# Editing a minibinder against rare lipoprotein A

The starting design was a 71-residue minibinder modelled against rare lipoprotein A from Pseudomonadota, meeting it through two strands, a long loop and a helix.

Target sequence, possibly a single domain: MGLPVSGLASTYSDFFINKMTASGDIYTHAGFTAALLPRERWREVPLGTKLKLTYQGRSVIVKVNDRGAGDGSMARVLDLSRAAYASLTGIPLSAITDKTAGIINLQSIVIVPPNSALGPVSK

Starting design: MRIIIETGPLRFYIDQFRDDKGKIKYLPEVYFIKDKNGNPIEEPSGFSVGGLNSLEEIKEFVEYFRELVAD

In silico complex, binder last:
């Protein structure tokens, strides 16, 4: 398993609303999706894979439907849909803006079965 | 390949990559290079990015964030 167990995550900007992801999905802030950035991990995490992400005691299940090249200077591992970011941070979706969204350090990233329900996970 | 664009308080590093289907894409990273007082810095913006599909889309992305921080 080549997936990182933790790492830095950001969230999609308004710029990407209605743009097509690598899988062919249309990006919306309301979906529970993520891009996997480290290129060396793509083979082991095909598009469609579901991940459970944990940040500060909150968890969310997302579908990996996009890519990026995570060999940049920020060393991010995931870009999260706005809804996933909102769920993990506890910040209401409507309160998150492109100016105010910060990078978070995910405490856990785990592949979950394909039939797992997307969205927030009960504590 | 890396494209570097500076405009106002921002610097964009834009790296070419190839997705799972072999399509060439561009991943931007955005830094602040000036603080609110105009002093030089170099700090990651934290702005979200996704893969961009063309040079025209890079131009649109750069303009979007330049306008975003002008307010």
């Amino acid at each position: 398993m080549g997936l990182p167990v933790s790492g830095l995550a950001s969230t999609y900007s308004d710029f990407f609303i209605n743009k097509m992801t690598a899988s062919g999905d249309i990006y919306t802030h309301a979906g529970f999706t993520a891009a996997l950035l480290p290129r060396e991990r793509w083979r082991e995490v095909p598009l469609g894979t579901k991940l459970k992400l944990t940040y500060q005691g909150r968890s969310v299940i997302v579908k990996v439907n996009d890519r990026g090249a995570g060999d940049g200077s920020m060393a991010r591992v995931l870009d999260l849909s706005r809804a996933a970011y909102a769920s993990l941070t506890g910040i209401p979706l409507s309160a998150i803006t492109d100016k105010t969204a910060g990078i978070i350090n995910l405490q856990s990233i785990v592949i979950v079965p394909p039939n797992s329900a997307l969205g927030p996970v009960s504590k | 390949m890396r494209i570097i664009i500076e405009t106002g308080p921002l610097r964009f590093y834009i790296d070419q990559f190839r997705d799972d289907k072999g399509k060439i894409k561009y991943l931007p990273e955005v830094y602040f290079i000036k603080d609110k007082n105009g002093n030089p810095i170099e700090e990651p913006s934290g702005f979200s990015v996704g893969g961009l599909n063309s040079l025209e889309e890079i131009k649109e992305f750069v303009e979007y964030f330049r306008e975003l921080v002008a307010d």

On the binder's strands, Phe17 and Leu27 lay over target Gly68 and Ala69. In its long loop, Ser48 hydrogen-bonded to the backbone of target Thr11 and Tyr12. Binder Leu52 and Phe61 covered target Phe15 and Phe16, while Tyr64 and Leu68, farther along the binder's helix, reached target Asp98.

All structures and effects on binding were computed, not measured. Each variant was compared with its parent, the best design so far. Residues belong to the binder unless marked as the target's.

## Arg2 to Leu and Asp19 to Leu

Relative to the parent, these edits made the predicted interaction neither stronger nor weaker. Arg2 had only grazed target Gly72, and Asp19 target Trp42. Neither leucine found a steady partner, suggesting that both positions were peripheral.

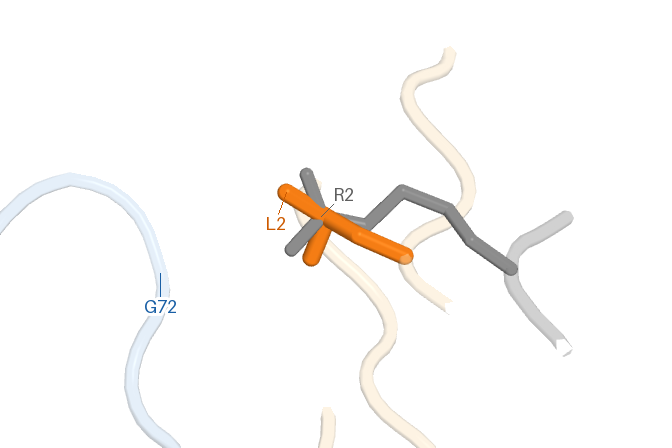
Arg2 to Leu beside target Gly72, with the old side chain gray, the new one orange and the target blue. Dashes in these pictures mark polar contacts in a single prediction; the text goes by what most predictions agree on, which may be fewer bonds.

## Leu27 to Ser and Gly51 to Thr

With these edits applied, predicted binding was enhanced. Ser27 stayed against target Gly68 and Ala69 and added a hydrogen bond to the latter's backbone. Thr51 hydrogen-bonded to target Asp66 and the backbone of target Arg67, where glycine had made little contact. Small hydroxyl side chains plausibly suited this polar loop, although either edit could have been responsible. Both were carried forward.

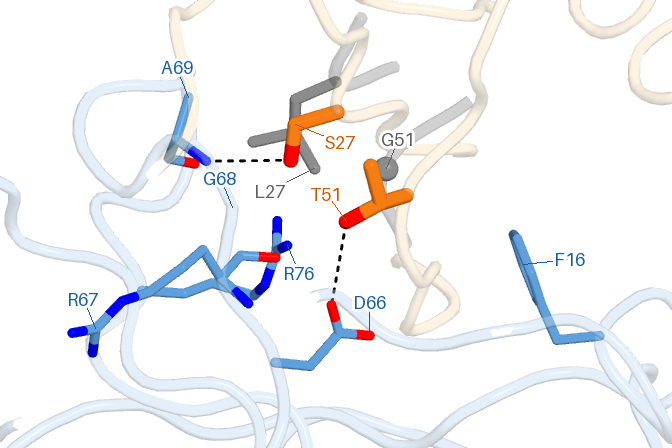
Leu27 to Ser and Gly51 to Thr along target Asp66 through Ala69.

## Val49 to Gly

This variant brought a gain in predicted affinity and became the parent. Valine had rested on target Phe16, whereas glycine hydrogen-bonded through its backbone to target Asp79. Neighbouring Ser48 gained bonds to target Ser10 and Arg76 while losing one to target Thr11. Removing the branched side chain probably let the loop settle closer.

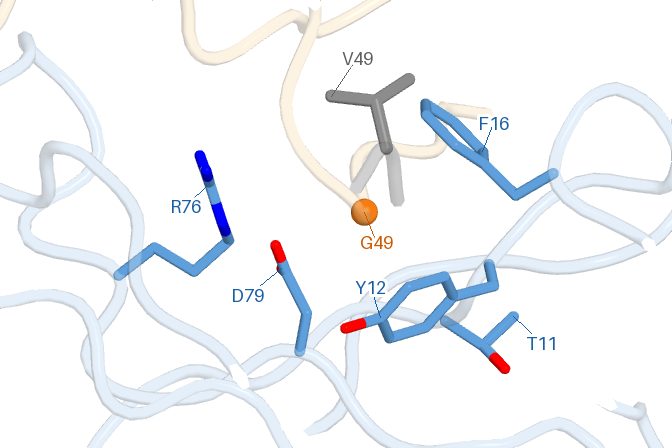
Val49 to Gly near target Phe16, Arg76 and Asp79.

## Gly50 to Met and Phe61 to Thr

The prediction classed this pair as strongly affinity-reducing. Met50 pressed against target Tyr12, Phe16, Lys19 and Tyr27, while Thr61 scarcely reached the two target rings that Phe61 had covered. Crowding at the loop, lost hydrophobic packing at the helix, or both could explain the result.

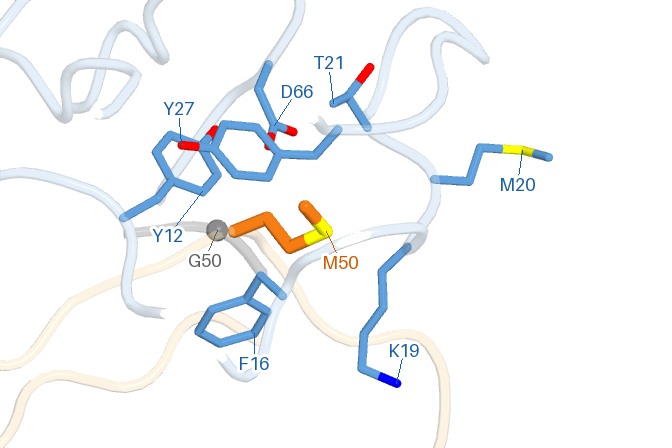
Gly50 to Met among target Tyr12, Phe16, Lys19 and Tyr27.

## Ser45 to Pro and Phe61 to Ile

The modelled grip of this variant neither tightened nor loosened. Proline gave up only a faint contact with target Ala101. Ile61 still lay against target Phe15 and Phe16, suggesting that an aliphatic side chain could stand in for the ring.

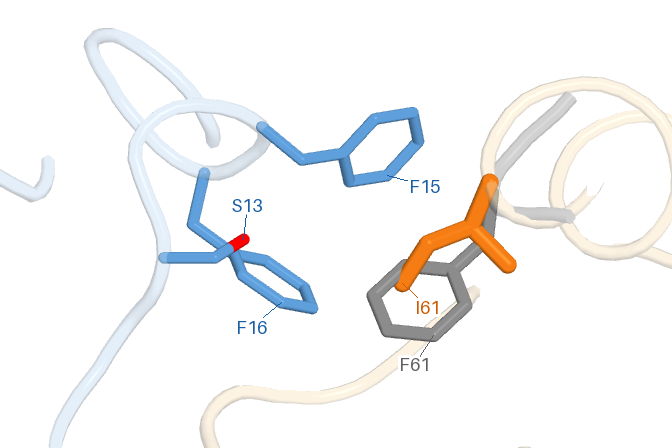
Phe61 to Ile beside target Phe15 and Phe16.

## Phe61 to Tyr

Compared with the parent, this edit left the predicted interaction about as strong. Tyrosine preserved the aromatic contact with target Phe15 and Phe16, and its hydroxyl brought no evident benefit.

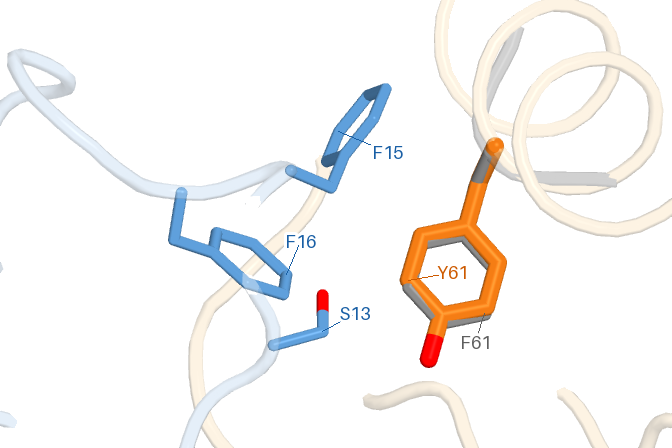
Phe61 to Tyr beside target Ser13, Phe15 and Phe16.

## Gly49 to Ile

With isoleucine here, computed binding was greatly reduced. The backbone hydrogen bond to target Asp79 disappeared, leaving only glancing contacts. Like the original valine, isoleucine branches next to the backbone, and it probably hindered the close approach that glycine allowed.

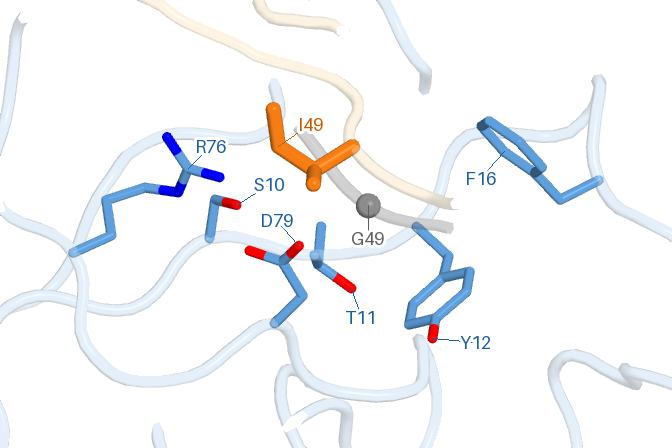
Gly49 to Ile near target Ser10, Phe16 and Asp79.

## Gly50 to Trp

This variant showed a large loss of predicted affinity. Tryptophan leaned on target Asp79, which glycine had only brushed, but Ser48 lost its bond to target Ser10 and Phe47 left target Ala101. The Met50 variant had lost those same contacts, suggesting that bulk at position 50 displaced the loop.

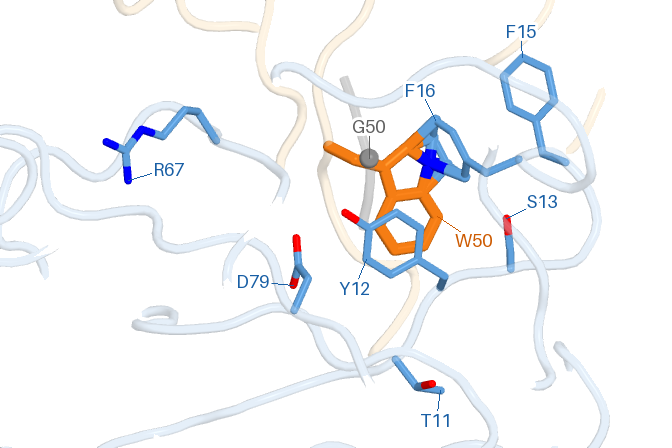
Gly50 to Trp near target Tyr12, Phe16 and Asp79.

## Ser27 to Leu

This reversion was classed as neutral for predicted affinity, so Ser27 stayed. Leucine gave up the hydrogen bond to target Ala69 but kept the packing there and reached target Leu37. By inference, Thr51 had mattered more in the earlier paired gain, although position 49 had changed since then.

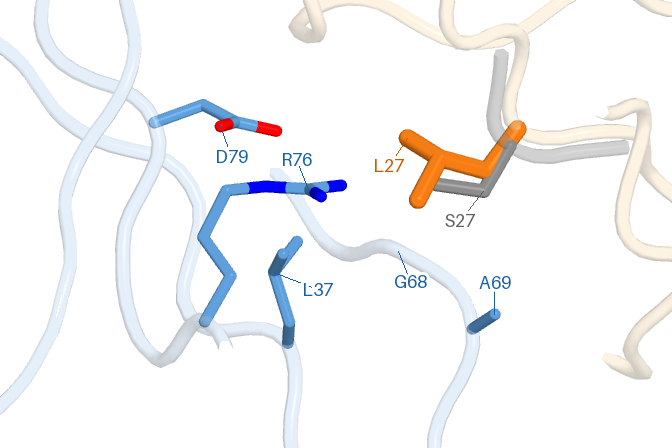
Ser27 to Leu beside target Leu37, Gly68 and Ala69.

## Arg2 to Asn and Tyr31 to Ile

The predicted grip stayed much the same. Asn2 exchanged contact with target Gly72 for a hydrogen bond to the backbone of target Asp71, while Ile31 lost tyrosine's contact with target Met74. New contacts from binder Tyr13 and Asp15 to this target loop may have compensated.

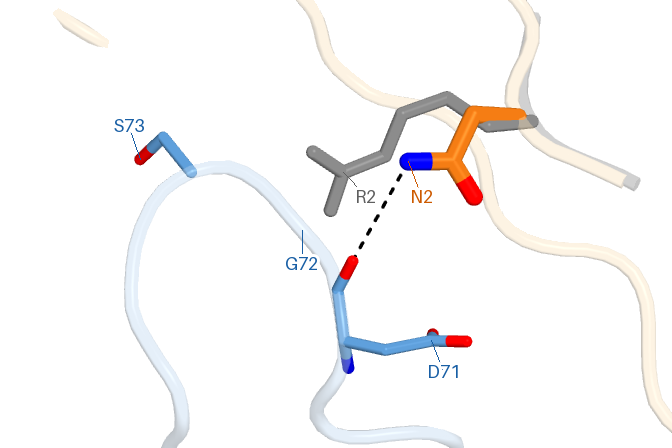
Arg2 to Asn beside target Asp71, Gly72 and Ser73.

## Arg2 to Lys and Phe17 to Ser

Relative to the parent, these edits weakened the predicted interaction. Phe17 had spanned target Arg67 through Ala69. Serine covered only the alanine, though it hydrogen-bonded to that residue and to target Arg39. Lys2 lost contact with target Gly72, and Asp20 lost its salt bridge to target Arg67. The new polar bonds may have been a poor substitute for a broad ring, but neither edit was tested alone.

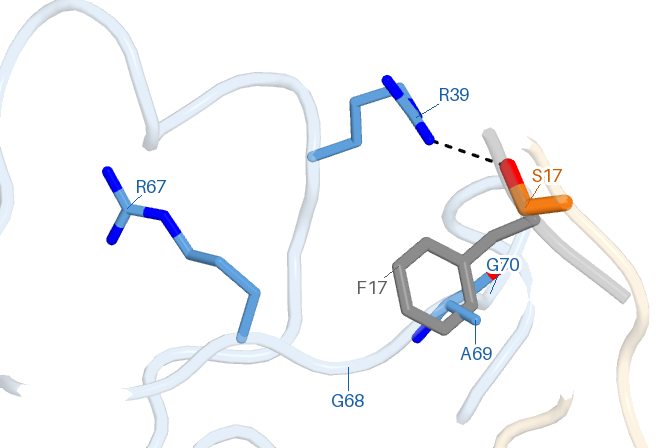
Phe17 to Ser near target Arg39, Arg67 and Ala69.

## Ser45 to Tyr and Phe61 to Ile

With this pair applied, binding was expected to be maintained. Ile61 again preserved the packing against target Phe15 and Phe16. Tyr45 merely skimmed target Asp98 and Lys99, remaining as marginal as serine had been.

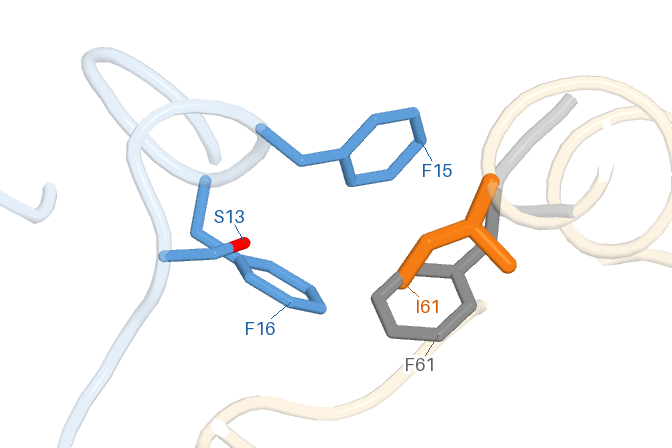
Phe61 to Ile with target Ser13, Phe15 and Phe16.

## Glu57 to Gln and Leu68 to Ala

This variant lost predicted affinity. Neutral glutamine could not keep the salt bridge to target Lys19, and alanine fell short of target Asp98 and Lys99. Several earlier variants had lost that salt bridge without penalty, making leucine's packing the likelier loss, though the edits were not separated.

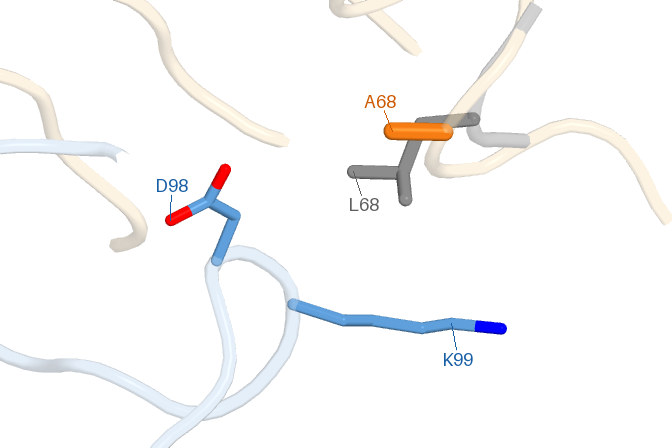
Leu68 to Ala opposite target Asp98 and Lys99.

## Leu52 to Ile

The prediction classed this edit as affinity-neutral. Leucine had touched both target Phe15 and Phe16, whereas isoleucine kept only the latter, which apparently sufficed.

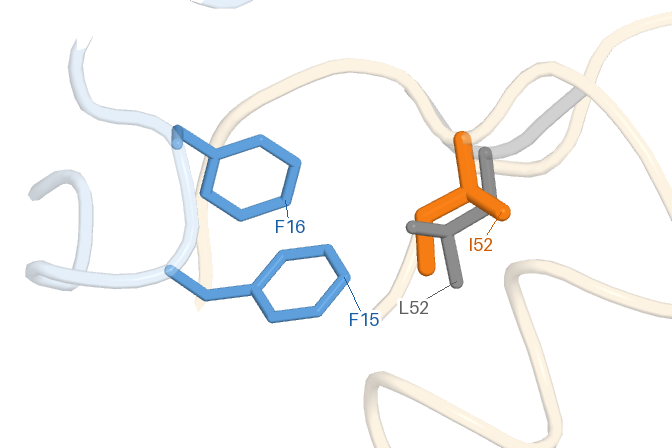
Leu52 to Ile beside target Phe15 and Phe16.

## Pro40 to Asp and Phe47 to Ala

The modelled grip tightened greatly, and both edits were carried forward. Phe47 had lain against target Thr11, Asp98 and Ala101, whereas alanine sat against target Ser13 and Asp98. Pro28 and Glu29 gained hydrogen bonds to target Arg76 and Ser73, respectively, while Ser48 lost bonds.

A smaller residue at position 47 may have let the loop and strand reseat together. Position 40 made no steady target contact before or after, so the contacts could not explain any contribution from it.

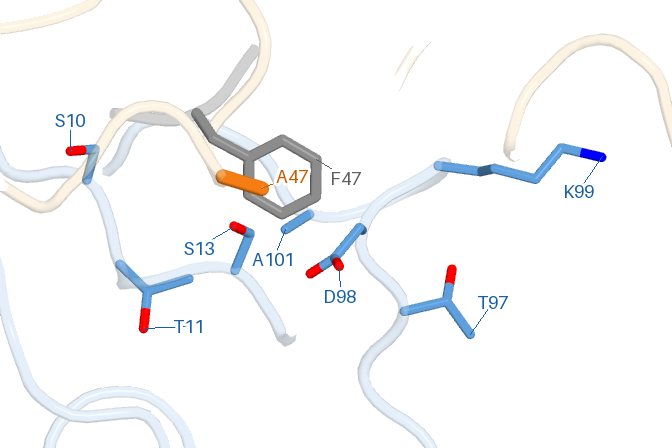
Phe47 to Ala among target Thr11, Ser13, Asp98 and Ala101.

## Phe61 to Trp and Tyr64 to Lys

Against the new parent, these edits made the predicted interaction weaker. Trp61 still covered target Phe15 and Phe16. Lys64 touched target Phe15 but lost tyrosine's packing against target Asp14 and Asp98, and its hydrogen bond to the latter. Gly50 also lost its backbone bond to target Asp79. The missing tyrosine, tryptophan's bulk, or both may have been responsible.

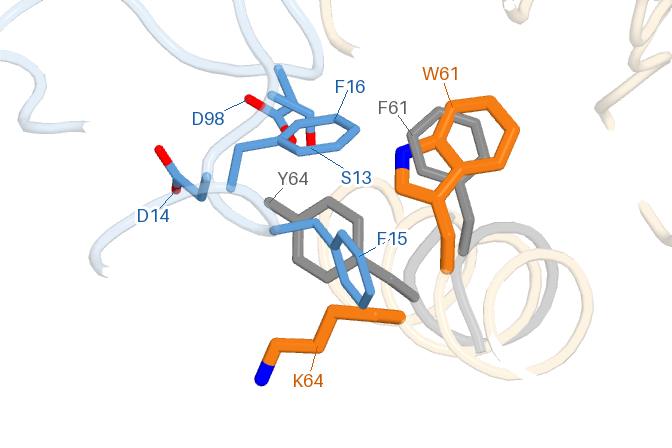
Phe61 to Trp and Tyr64 to Lys near target Asp14, Phe15, Phe16 and Asp98.

## Pro44 to Tyr and Thr51 to Lys

With these edits in place, predicted binding was maintained. Tyr44 kept proline's contacts and added a hydrogen bond to target Arg76. Lys51 traded the bond to target Arg67 for one to the backbone of target Met20 and a salt bridge with target Asp66. Tyr31 and Ser48 both left target Met74, perhaps offsetting the additions.

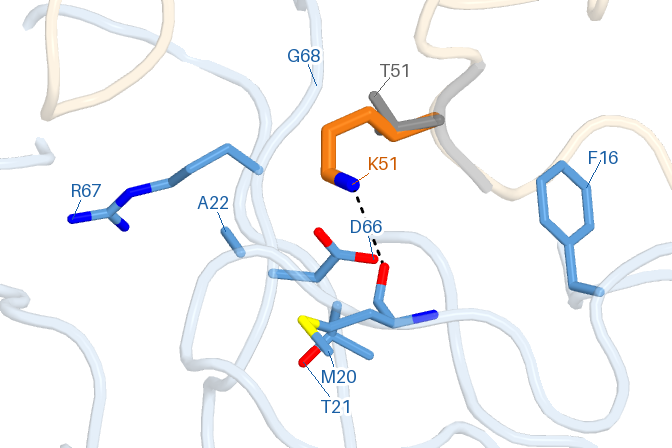
Thr51 to Lys near target Met20, Asp66 and Arg67.

## Tyr13 to Trp and Ser45 to Gln

This variant suffered a large loss of predicted affinity. Trp13 pressed on target Gly72 and Ser73, where tyrosine had hardly made contact, while Phe17 left target Trp42 and Asp20 stopped packing against target Arg67. Gln45 remained marginal. Since position 45 had tolerated proline and tyrosine in an earlier parent, tryptophan may have shifted the strands, but its effect was not isolated.

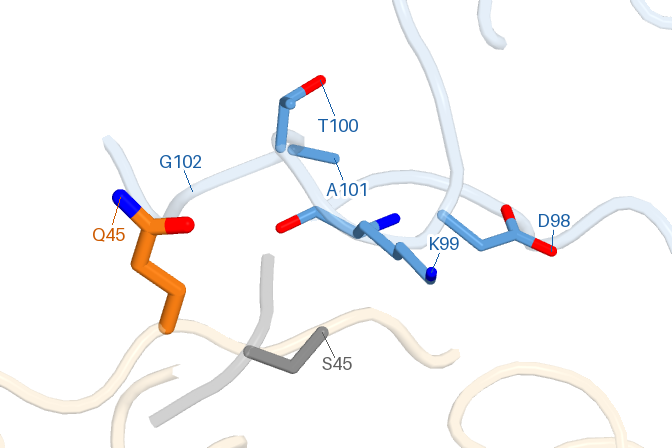
Ser45 to Gln near target Lys99, Ala101 and Gly102.

## The final design

The best design combined Leu27 to Ser, Pro40 to Asp, Phe47 to Ala, Val49 to Gly and Gly51 to Thr. Its predicted binding was far better than that of the start, and its interface was modelled with confidence.

Final sequence: MRIIIETGPLRFYIDQFRDDKGKIKYSPEVYFIKDKNGNDIEEPSGASGGTLNSLEEIKEFVEYFRELVAD

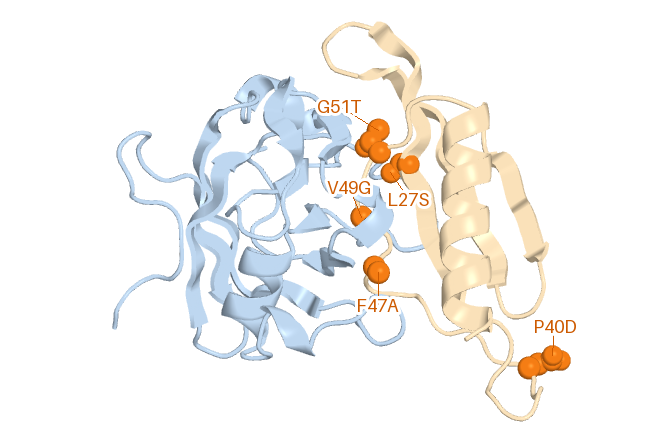
The final complex, with the target pale blue, the binder pale orange and side chains that differ from the start as orange spheres.

## What this target wants from a binder

The predictions favored a slim loop whose backbone could hydrogen-bond to target Ser10, Thr11, Arg76 and Asp79. This meant glycine at positions 49 and 50, where bulky replacements were the clearest edits to avoid. Alanine at 47 was favored together with aspartate at 40. Position 51 appeared to suit a polar side chain able to reach target Asp66 or Arg67.

Over target Phe15 and Phe16, the predictions favored hydrophobic cover, with leucine or isoleucine at 52 and phenylalanine, tyrosine or isoleucine at 61. Paired edits also supported keeping Phe17 across target Arg67 through Ala69, keeping Tyr64 and Leu68 against target Asp98, and avoiding tryptophan at 13.

Positions 2, 19, 27, 31, 44 and 45 each accepted alternatives with little predicted change. Added contacts alone did not ensure a gain: the favored arrangement let the central loop lie close to the target, with larger side chains packed on either side.